Engineer: The site on this ArsR family transcriptional regulator, from a Hadesarchaea archaeon, mixes oily helical side chains with acids and bases. How does an antibody Fv cover the first while accommodating the charges?

The target: MADEETVLQIVRMLAGGGKKISELASATDLPRWKVARLLKRLEKLGFLRSEDEVKFSPGRPAKIYSLTREGIGFFSKRGLRLVEARRDLASGNSG

The starting Fv, each chain numbered sequentially: VH: EVQLVESGGGLVQPGGSLRLSCAASGFTLSSYFMSWVRQAPGKGLEWVSLILRNGDTSYADSVKGRFIISRDNSKNTLYLQMNSLRAEDTAVYYCARVSISIDFDVWGQGTTVTVSS VL: DIQLTQSPSFLSASVGDRVTITCRASQGFSMFVAWYQQKPGKAPKLLIYGVSFLQSGVPSRFSGSGSGTEFKLTISSLQPEDFATYYCQQFDLDLTFTFGQGTRLEIK

Modelled complex:
Amino acid sequence: MADEETVLQIVRMLAGGGKKISELASATDLPRWKVARLLKRLEKLGFLRSEDEVKFSPGRPAKIYSLTREGIGFFSKRGLRLVEARRDLASGNSG
Amino acid sequence: EVQLVESGGGLVQPGGSLRLSCAASGFTLSSYFMSWVRQAPGKGLEWVSLILRNGDTSYADSVKGRFIISRDNSKNTLYLQMNSLRAEDTAVYYCARVSISIDFDVWGQGTTVTVSS
Amino acid sequence: DIQLTQSPSFLSASVGDRVTITCRASQGFSMFVAWYQQKPGKAPKLLIYGVSFLQSGVPSRFSGSGSGTEFKLTISSLQPEDFATYYCQQFDLDLTFTFGQGTRLEIK
Repeated sequence: MADEETVLQIVRMLAGGGKKISELASATDLPRWKVARLLKRLEKLGFLRSEDEVKFSPGRPAKIYSLTREGIGFFSKRGLRLVEARRDLASGNSG
Repeated sequence: EVQLVESGGGLVQPGGSLRLSCAASGFTLSSYFMSWVRQAPGKGLEWVSLILRNGDTSYADSVKGRFIISRDNSKNTLYLQMNSLRAEDTAVYYCARVSISIDFDVWGQGTTVTVSS
Repeated sequence: DIQLTQSPSFLSASVGDRVTITCRASQGFSMFVAWYQQKPGKAPKLLIYGVSFLQSGVPSRFSGSGSGTEFKLTISSLQPEDFATYYCQQFDLDLTFTFGQGTRLEIK
């Protein structure tokens, strides 16, 4: 029940583009481990994908999570207004 | 035509083992999550196991440690290895395809497993 | 550890009746609720997915509704071929499915 509301909040944020776990945890006011668990589960279902951020500074790159085509299709049926991440002429920096 | 056909059911003694097969046709098995669902005589449906596209698996508590779901993508076939069988494992076993909406949209005809002395 | 309880367990009705079957979940996601029909000796058949979406090929007299932890399957005008057992199903993000105990619908 609470997890369903959290998933929908995360999906709405991801409609605006890829996000790090820290950004999603901050926006939902939830522990990072709880958000990470939900994101991994949604990724296993095929609704999300992840990739490492591009980083030039020291330290481990953070994972960036985005909606897949399948995720957009699934959640749009549930009344959320979602648009695929724009991968048009600026797509060279998608990822 | 999308189709699932189970085989390998039979009579087995308690403590024995049996491997069920589910041949898929009309679709690529590895492109879907796949599941086993069973139904004891006169009883309702009971979910048994799930395999994801990436190969990760999950099991009902009643079968954990005894049953192993697997697939052979070159044969387009799903398997259920059942070990340490008990009388309560007696059921019709259905192979089922899981759609992107997380439901069972295609079912086989079932194969019967009877565990009895 | 989701529990699904269907009510009623048995239902006797006449052709043409409106029938409603209820499924209550102890917890879980409404977005993964589905309904199945099963006739004796046959495999189950998907009717409704995602609470309220009708599977291709299923007659429009079938509908699903609900939210939170309570979901309903409705048959608006019962037909002779609708006498069967009906199951609700839910999926938890821990990668587990649960079925309700079933509702047997019999002709009066």

Analyst: We can compare each candidate with the incumbent, the best design so far. The structures are models, so every binding effect is a prediction rather than a measurement.

Engineer: Heavy-chain Arg53 hydrogen-bonds to the backbone of target Leu45, and light-chain Leu93 rests on target Arg41. What happens to binding if we go with Arg53→Ser/Leu93→Gly?

Analyst: It is predicted to get much weaker, with no reliable pose. Shorter residues may not reach those partners, though either mutation could be responsible.

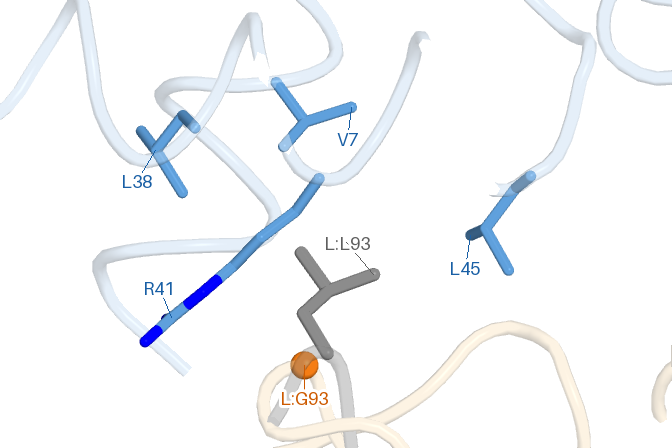
Light-chain Leu93→Gly, overlaid on the earlier pose near target Arg41 and Leu45, with the old side chain gray, the new residue orange and target residues blue. Only one of the repeated predictions is pictured each time, with dashes for its possible hydrogen bonds; a bond that most other predictions lack is treated as absent in the text.

Engineer: Light-chain Phe29 lies against target Asp3, Glu4 and Val7. Does Phe29→Val weaken binding?

Analyst: Yes, the predicted loss is large, and the model finds no convincing placement. Valine is probably too short to cover the start of that helix.

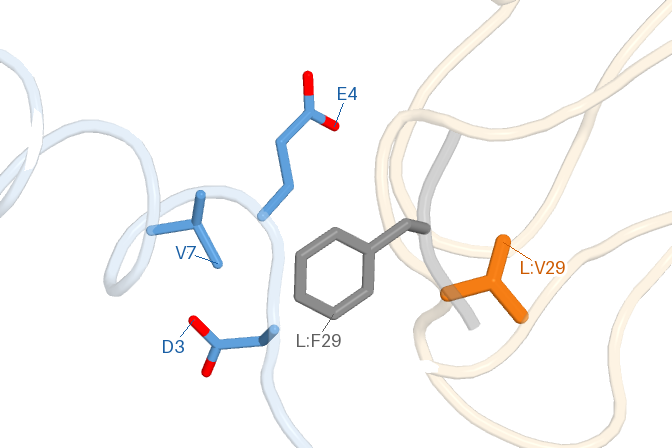
Light-chain Phe29→Val with target Asp3, Glu4 and Val7.

Engineer: Heavy-chain Ile100 contacts target Glu70, and light-chain Leu93 contacts target Arg41. What does Ile100→Tyr/Leu93→Asp do to binding?

Analyst: It sharply weakens predicted binding and leaves the pose uncertain. Tyrosine may crowd the site, or aspartate may be a poor substitute for leucine's nonpolar surface.

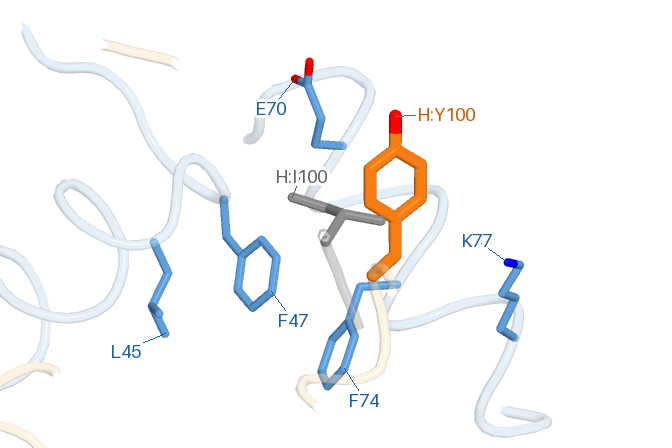
Heavy-chain Ile100→Tyr with target Phe47, Glu70 and Phe74.

Engineer: Light-chain Gly28 grazes target Met1 and Glu4. What happens if we go with Gly28→Arg?

Analyst: Nothing really; predicted binding is roughly unchanged. The arginine only brushes target Glu5, suggesting a peripheral position. We keep the starting design.

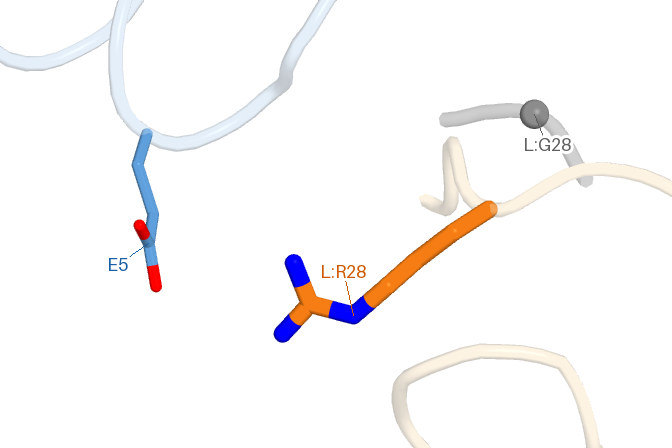
Light-chain Gly28→Arg with target Glu5.

Engineer: Back to light-chain Phe29, on target Asp3, Glu4 and Val7. Does Phe29→His weaken binding?

Analyst: In the model, yes. Histidine merely skims target Ala2 and Glu4, and light-chain Ser30 loses its hydrogen bonds to Glu4. A smaller, polar ring seems to support this loop less well.

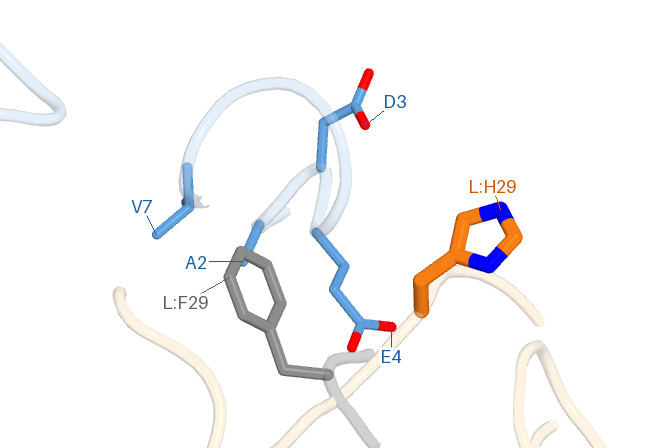
Light-chain Phe29→His with target Ala2, Asp3, Glu4 and Val7.

Engineer: Heavy-chain Asn54 has no lasting contact. Light-chain Met31 sits against target Glu4, Leu8, Phe74, Phe75 and Arg78, with a backbone hydrogen bond to Arg78. What does Asn54→Arg/Met31→Phe do?

Analyst: It strengthens predicted binding, giving a new incumbent. Phe31 keeps that bond and meets target Glu4, Val7, Leu8 and Phe74, while heavy-chain Asp56 now also presses against target Lys44. A rigid ring plausibly suits this oily patch. Arg54 finds no steady partner, but its contribution isn't separated out.

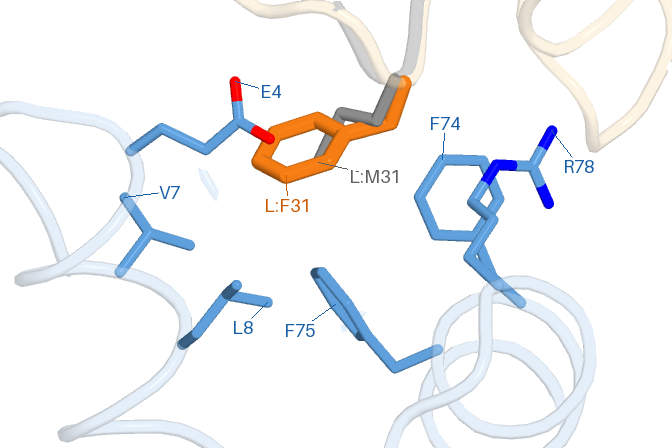
Light-chain Met31→Phe with target Val7, Leu8, Phe74 and Phe75.

Engineer: Heavy-chain Ile100 touches target Glu70, and light-chain Ser30 hydrogen-bonds to target Glu4 through backbone and side chain. What happens with Ile100→Leu/Ser30→Glu?

Analyst: Predicted binding gets weaker. Glu30 loses those bonds and puts a negative charge beside Glu4, while Leu100 only grazes target Phe47 and Phe74. Repulsion is a likely cost, though both mutations may matter.

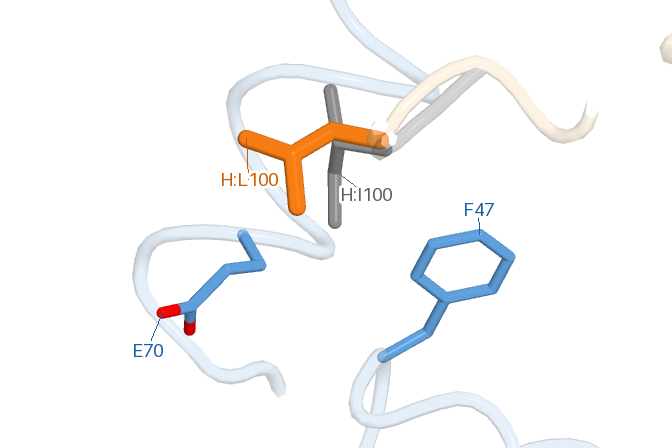
Heavy-chain Ile100→Leu with target Phe47 and Glu70.

Engineer: Heavy-chain Phe33 rests on target Leu45, and light-chain Phe53 on target Lys77 and Arg78. Does Phe33→His/Phe53→Leu weaken binding?

Analyst: No, modelled binding looks unaffected, so the incumbent stays. His33 keeps Leu45 and adds a hydrogen bond to its backbone, and Leu53 keeps Lys77. Light-chain Phe31, however, loses its bond to target Arg78. Gains and losses may cancel.

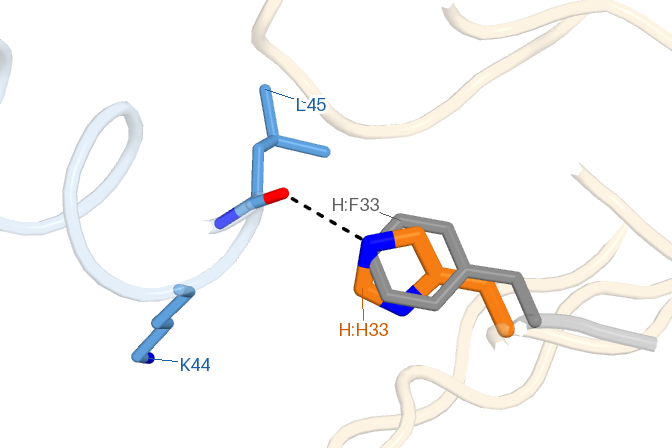
Heavy-chain Phe33→His with target Lys44 and Leu45.

Engineer: Light-chain Phe31 covers target Glu4, Val7, Leu8 and Phe74, and light-chain framework Tyr49 hydrogen-bonds to target Lys77. What does Phe31→Ala/Tyr49→Trp do?

Analyst: It greatly weakens predicted binding. Ala31 touches target Phe74 and Arg78 and keeps the backbone bond, but no longer reaches Glu4, Val7 or Leu8. Trp49 lacks the hydroxyl and scarcely meets Lys77. Uncovering the oily patch probably accounts for some of the loss.

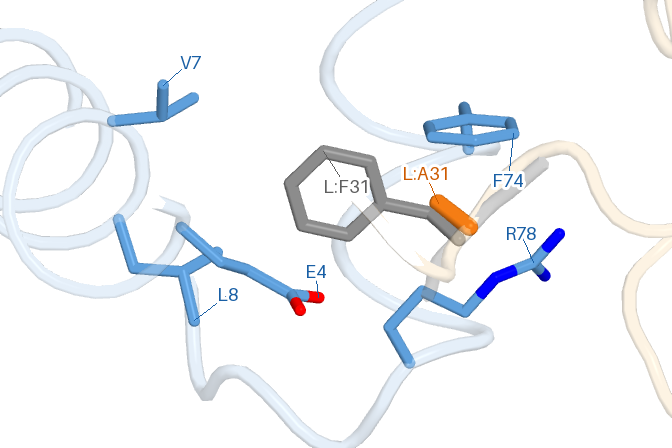
Light-chain Phe31→Ala with target Val7, Leu8, Phe74 and Arg78.

Engineer: Light-chain Asp94 forms a salt bridge with target Arg41. What happens if we go with Asp94→Gln?

Analyst: Binding is expected to weaken. Glutamine still lies against Arg41 but is neutral, so the charge pairing appears to matter.

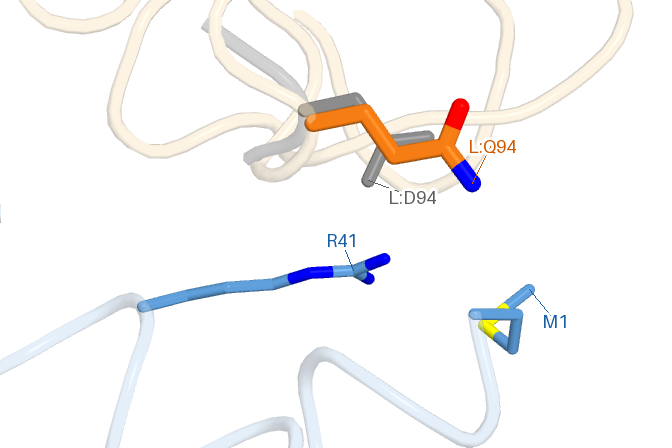
Light-chain Asp94→Gln with target Met1 and Arg41.

Engineer: Light-chain Phe53 leans on target Lys77 and Arg78. Does Phe53→Leu alone weaken binding?

Analyst: No, it strengthens predicted binding and becomes the incumbent. Leucine keeps Lys77, and heavy-chain Ile102 picks up target Phe47, but other contacts go, including light-chain Tyr49's bond to Lys77. The contacts don't explain the gain. The result does suggest that heavy-chain Phe33→His offset this benefit earlier.

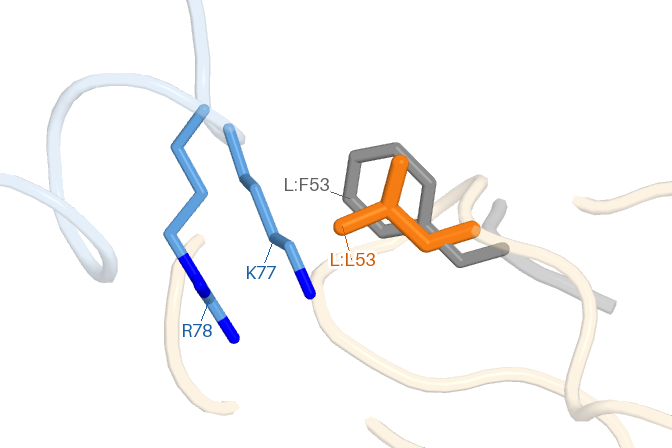
Light-chain Phe53→Leu with target Lys77 and Arg78.

Engineer: In the light chain, Ser30 bonds to target Glu4 and Leu93 contacts target Arg41. What does Ser30→Lys/Leu93→Gln do?

Analyst: Predicted binding falls steeply, with no trustworthy pose. Lysine complements Glu4 in charge but may not fit where serine does. Every Leu93 replacement so far has left the pose uncertain, though always alongside another mutation.

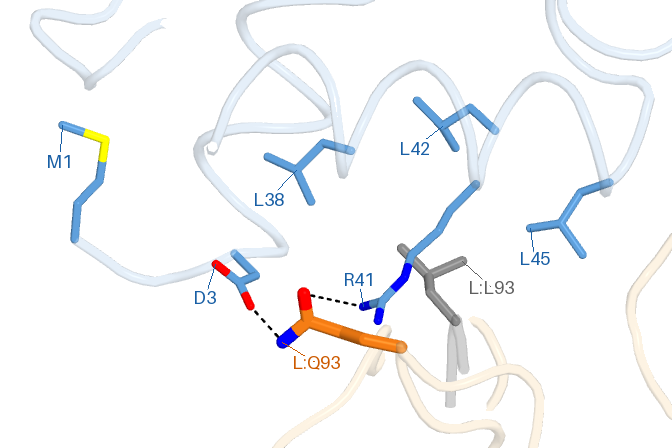
Light-chain Leu93→Gln with target Leu38, Arg41, Leu42 and Leu45.

Engineer: Heavy-chain Ile102 sits on target Phe47, and light-chain Asp94 now only brushes target Arg41. What happens with Ile102→Gln/Asp94→Arg?

Analyst: Modelled binding gets much weaker. Gln102 leaves Phe47 and just grazes target Leu45, while Arg94 makes slight contact with Arg41. Lost hydrophobic contact and neighboring positive charges could both contribute.

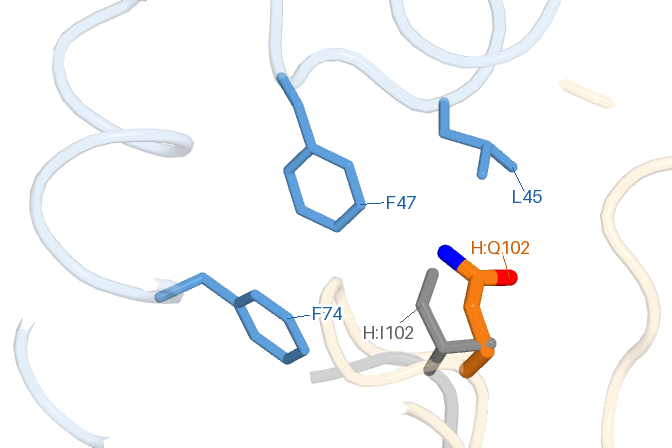
Heavy-chain Ile102→Gln with target Leu45, Phe47 and Phe74.

Engineer: Light-chain Phe29 now touches target Glu4 and Val7, and light-chain Phe31 touches target Glu4, Leu8, Phe74, Phe75 and Arg78. Does Phe29→Leu/Phe31→Met weaken binding?

Analyst: Yes, according to the prediction. Leu29 shifts to target Asp3 and Glu4, while Met31 still covers the oily patch and keeps its backbone bond. That fits a preference for a rigid ring at 31, though Leu29 may share the cost.

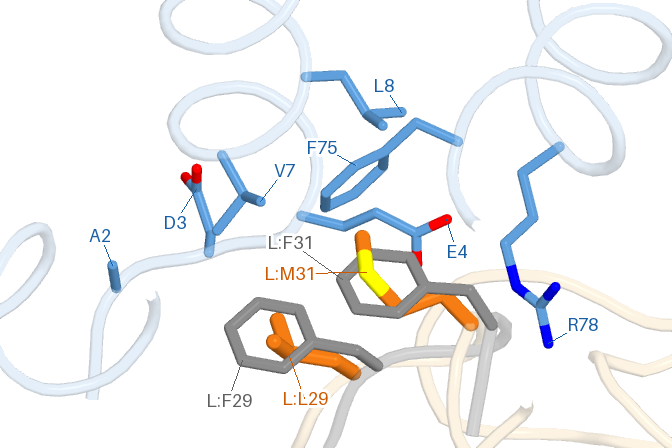
Light-chain Phe29→Leu/Phe31→Met with target Asp3, Glu4, Val7, Leu8 and Phe75.

Engineer: Heavy-chain Ser101 skims target Phe74 and Arg78, and light-chain Phe29 rests on target Glu4 and Val7. What does Ser101→Asp/Phe29→Leu do?

Analyst: It strengthens predicted binding, and both mutations enter the incumbent. Asp101 forms salt bridges with target Lys77 and Arg78, and Leu29 again meets target Asp3 and Glu4. The charge pairing is the likelier source of the gain, but neither mutation appears alone.

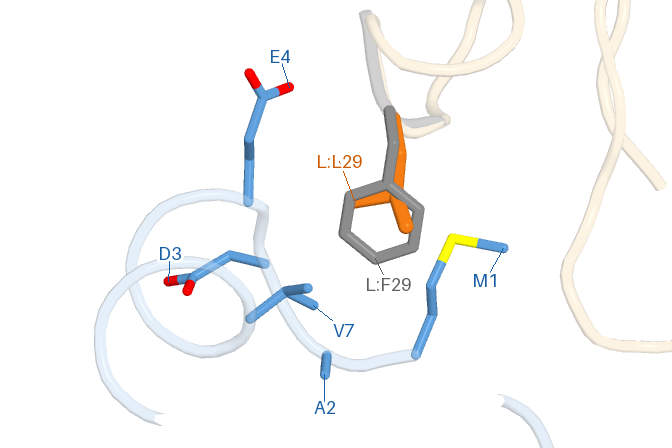
Light-chain Phe29→Leu with target Asp3, Glu4 and Val7.

Engineer: Light-chain Phe32 spans target Leu45 and Phe74, and light-chain Asp92 grazes target Met1. What happens if we go with Phe32→Leu/Asp92→Gly?

Analyst: Binding is predicted to get far weaker. Leu32 keeps only Phe74, Gly92 has no stable contact, and light-chain Phe31 loses target Val7. Leucine may be too small to span the gap, and glycine may loosen its loop.

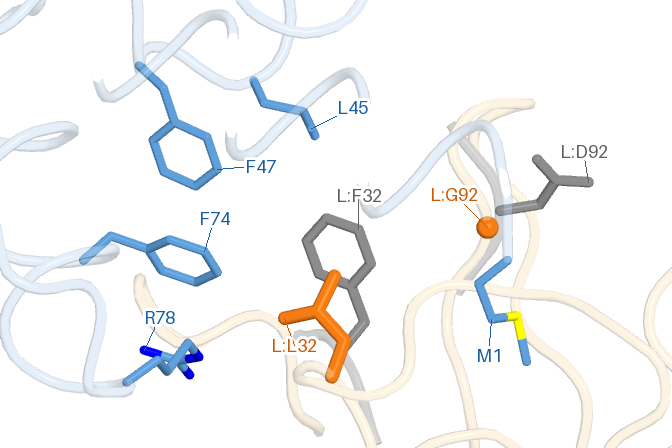
Light-chain Phe32→Leu/Asp92→Gly with target Met1, Leu45, Phe47 and Phe74.

Engineer: Light-chain Gly50 lightly touches target Arg78. Does Gly50→Asp weaken binding?

Analyst: Yes, in the model, although Asp50 lies against Arg78 and forms a salt bridge with it. Light-chain Asp94 also regains its bridge to target Arg41, but light-chain Phe32 loses target Leu45. Perhaps the added side chain disturbs nearby packing, or adds little because heavy-chain Asp101 already pairs with Arg78.

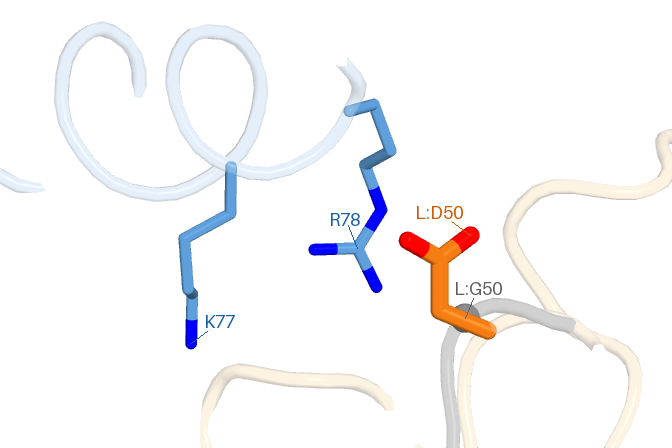
Light-chain Gly50→Asp with target Lys77 and Arg78.

Engineer: Which design comes out best overall?

Analyst: The one carrying heavy-chain Asn54→Arg/Ser101→Asp and light-chain Phe29→Leu/Met31→Phe/Phe53→Leu. Its predicted binding is far better than at the start, with a confidently modelled interface.

Its sequence: VH: EVQLVESGGGLVQPGGSLRLSCAASGFTLSSYFMSWVRQAPGKGLEWVSLILRRGDTSYADSVKGRFIISRDNSKNTLYLQMNSLRAEDTAVYYCARVSIDIDFDVWGQGTTVTVSS VL: DIQLTQSPSFLSASVGDRVTITCRASQGLSFFVAWYQQKPGKAPKLLIYGVSLLQSGVPSRFSGSGSGTEFKLTISSLQPEDFATYYCQQFDLDLTFTFGQGTRLEIK

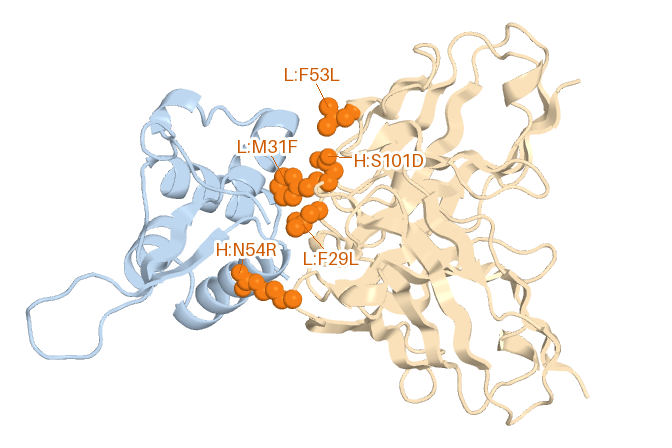
The final complex, with the target pale blue, the binder pale orange and side chains that differ from the start as orange spheres.

Engineer: So what does this target want from a binder?

Analyst: The predictions favor hydrophobic coverage bordered by well-placed polar groups. In the light chain, that means phenylalanine at 31 over target Val7, Leu8, Phe74 and Phe75, and at 32 across target Leu45 and Phe74. Position 29 suits a sizeable nonpolar residue, and 53 prefers leucine to phenylalanine. Light-chain Leu93 against target Arg41 and heavy-chain Ile100 and Ile102 on target Phe47 look worth keeping, although that evidence comes from paired mutations.

Among polar contacts, the favored design keeps light-chain Ser30 bonded to target Glu4 and heavy-chain Arg53 bonded to the backbone of target Leu45. Aspartates face the target's bases: heavy-chain 56 at Lys44, heavy-chain 101 at Lys77 and Arg78, and light-chain 94 near Arg41, where the bridge comes and goes.

The predictions argue against valine or histidine at light-chain 29, stripping bulk from light-chain 31 or 32, and placing like charges beside target Glu4 or Arg41. They also disfavor aspartate at light-chain 50, where even a new salt bridge comes with weaker modelled binding.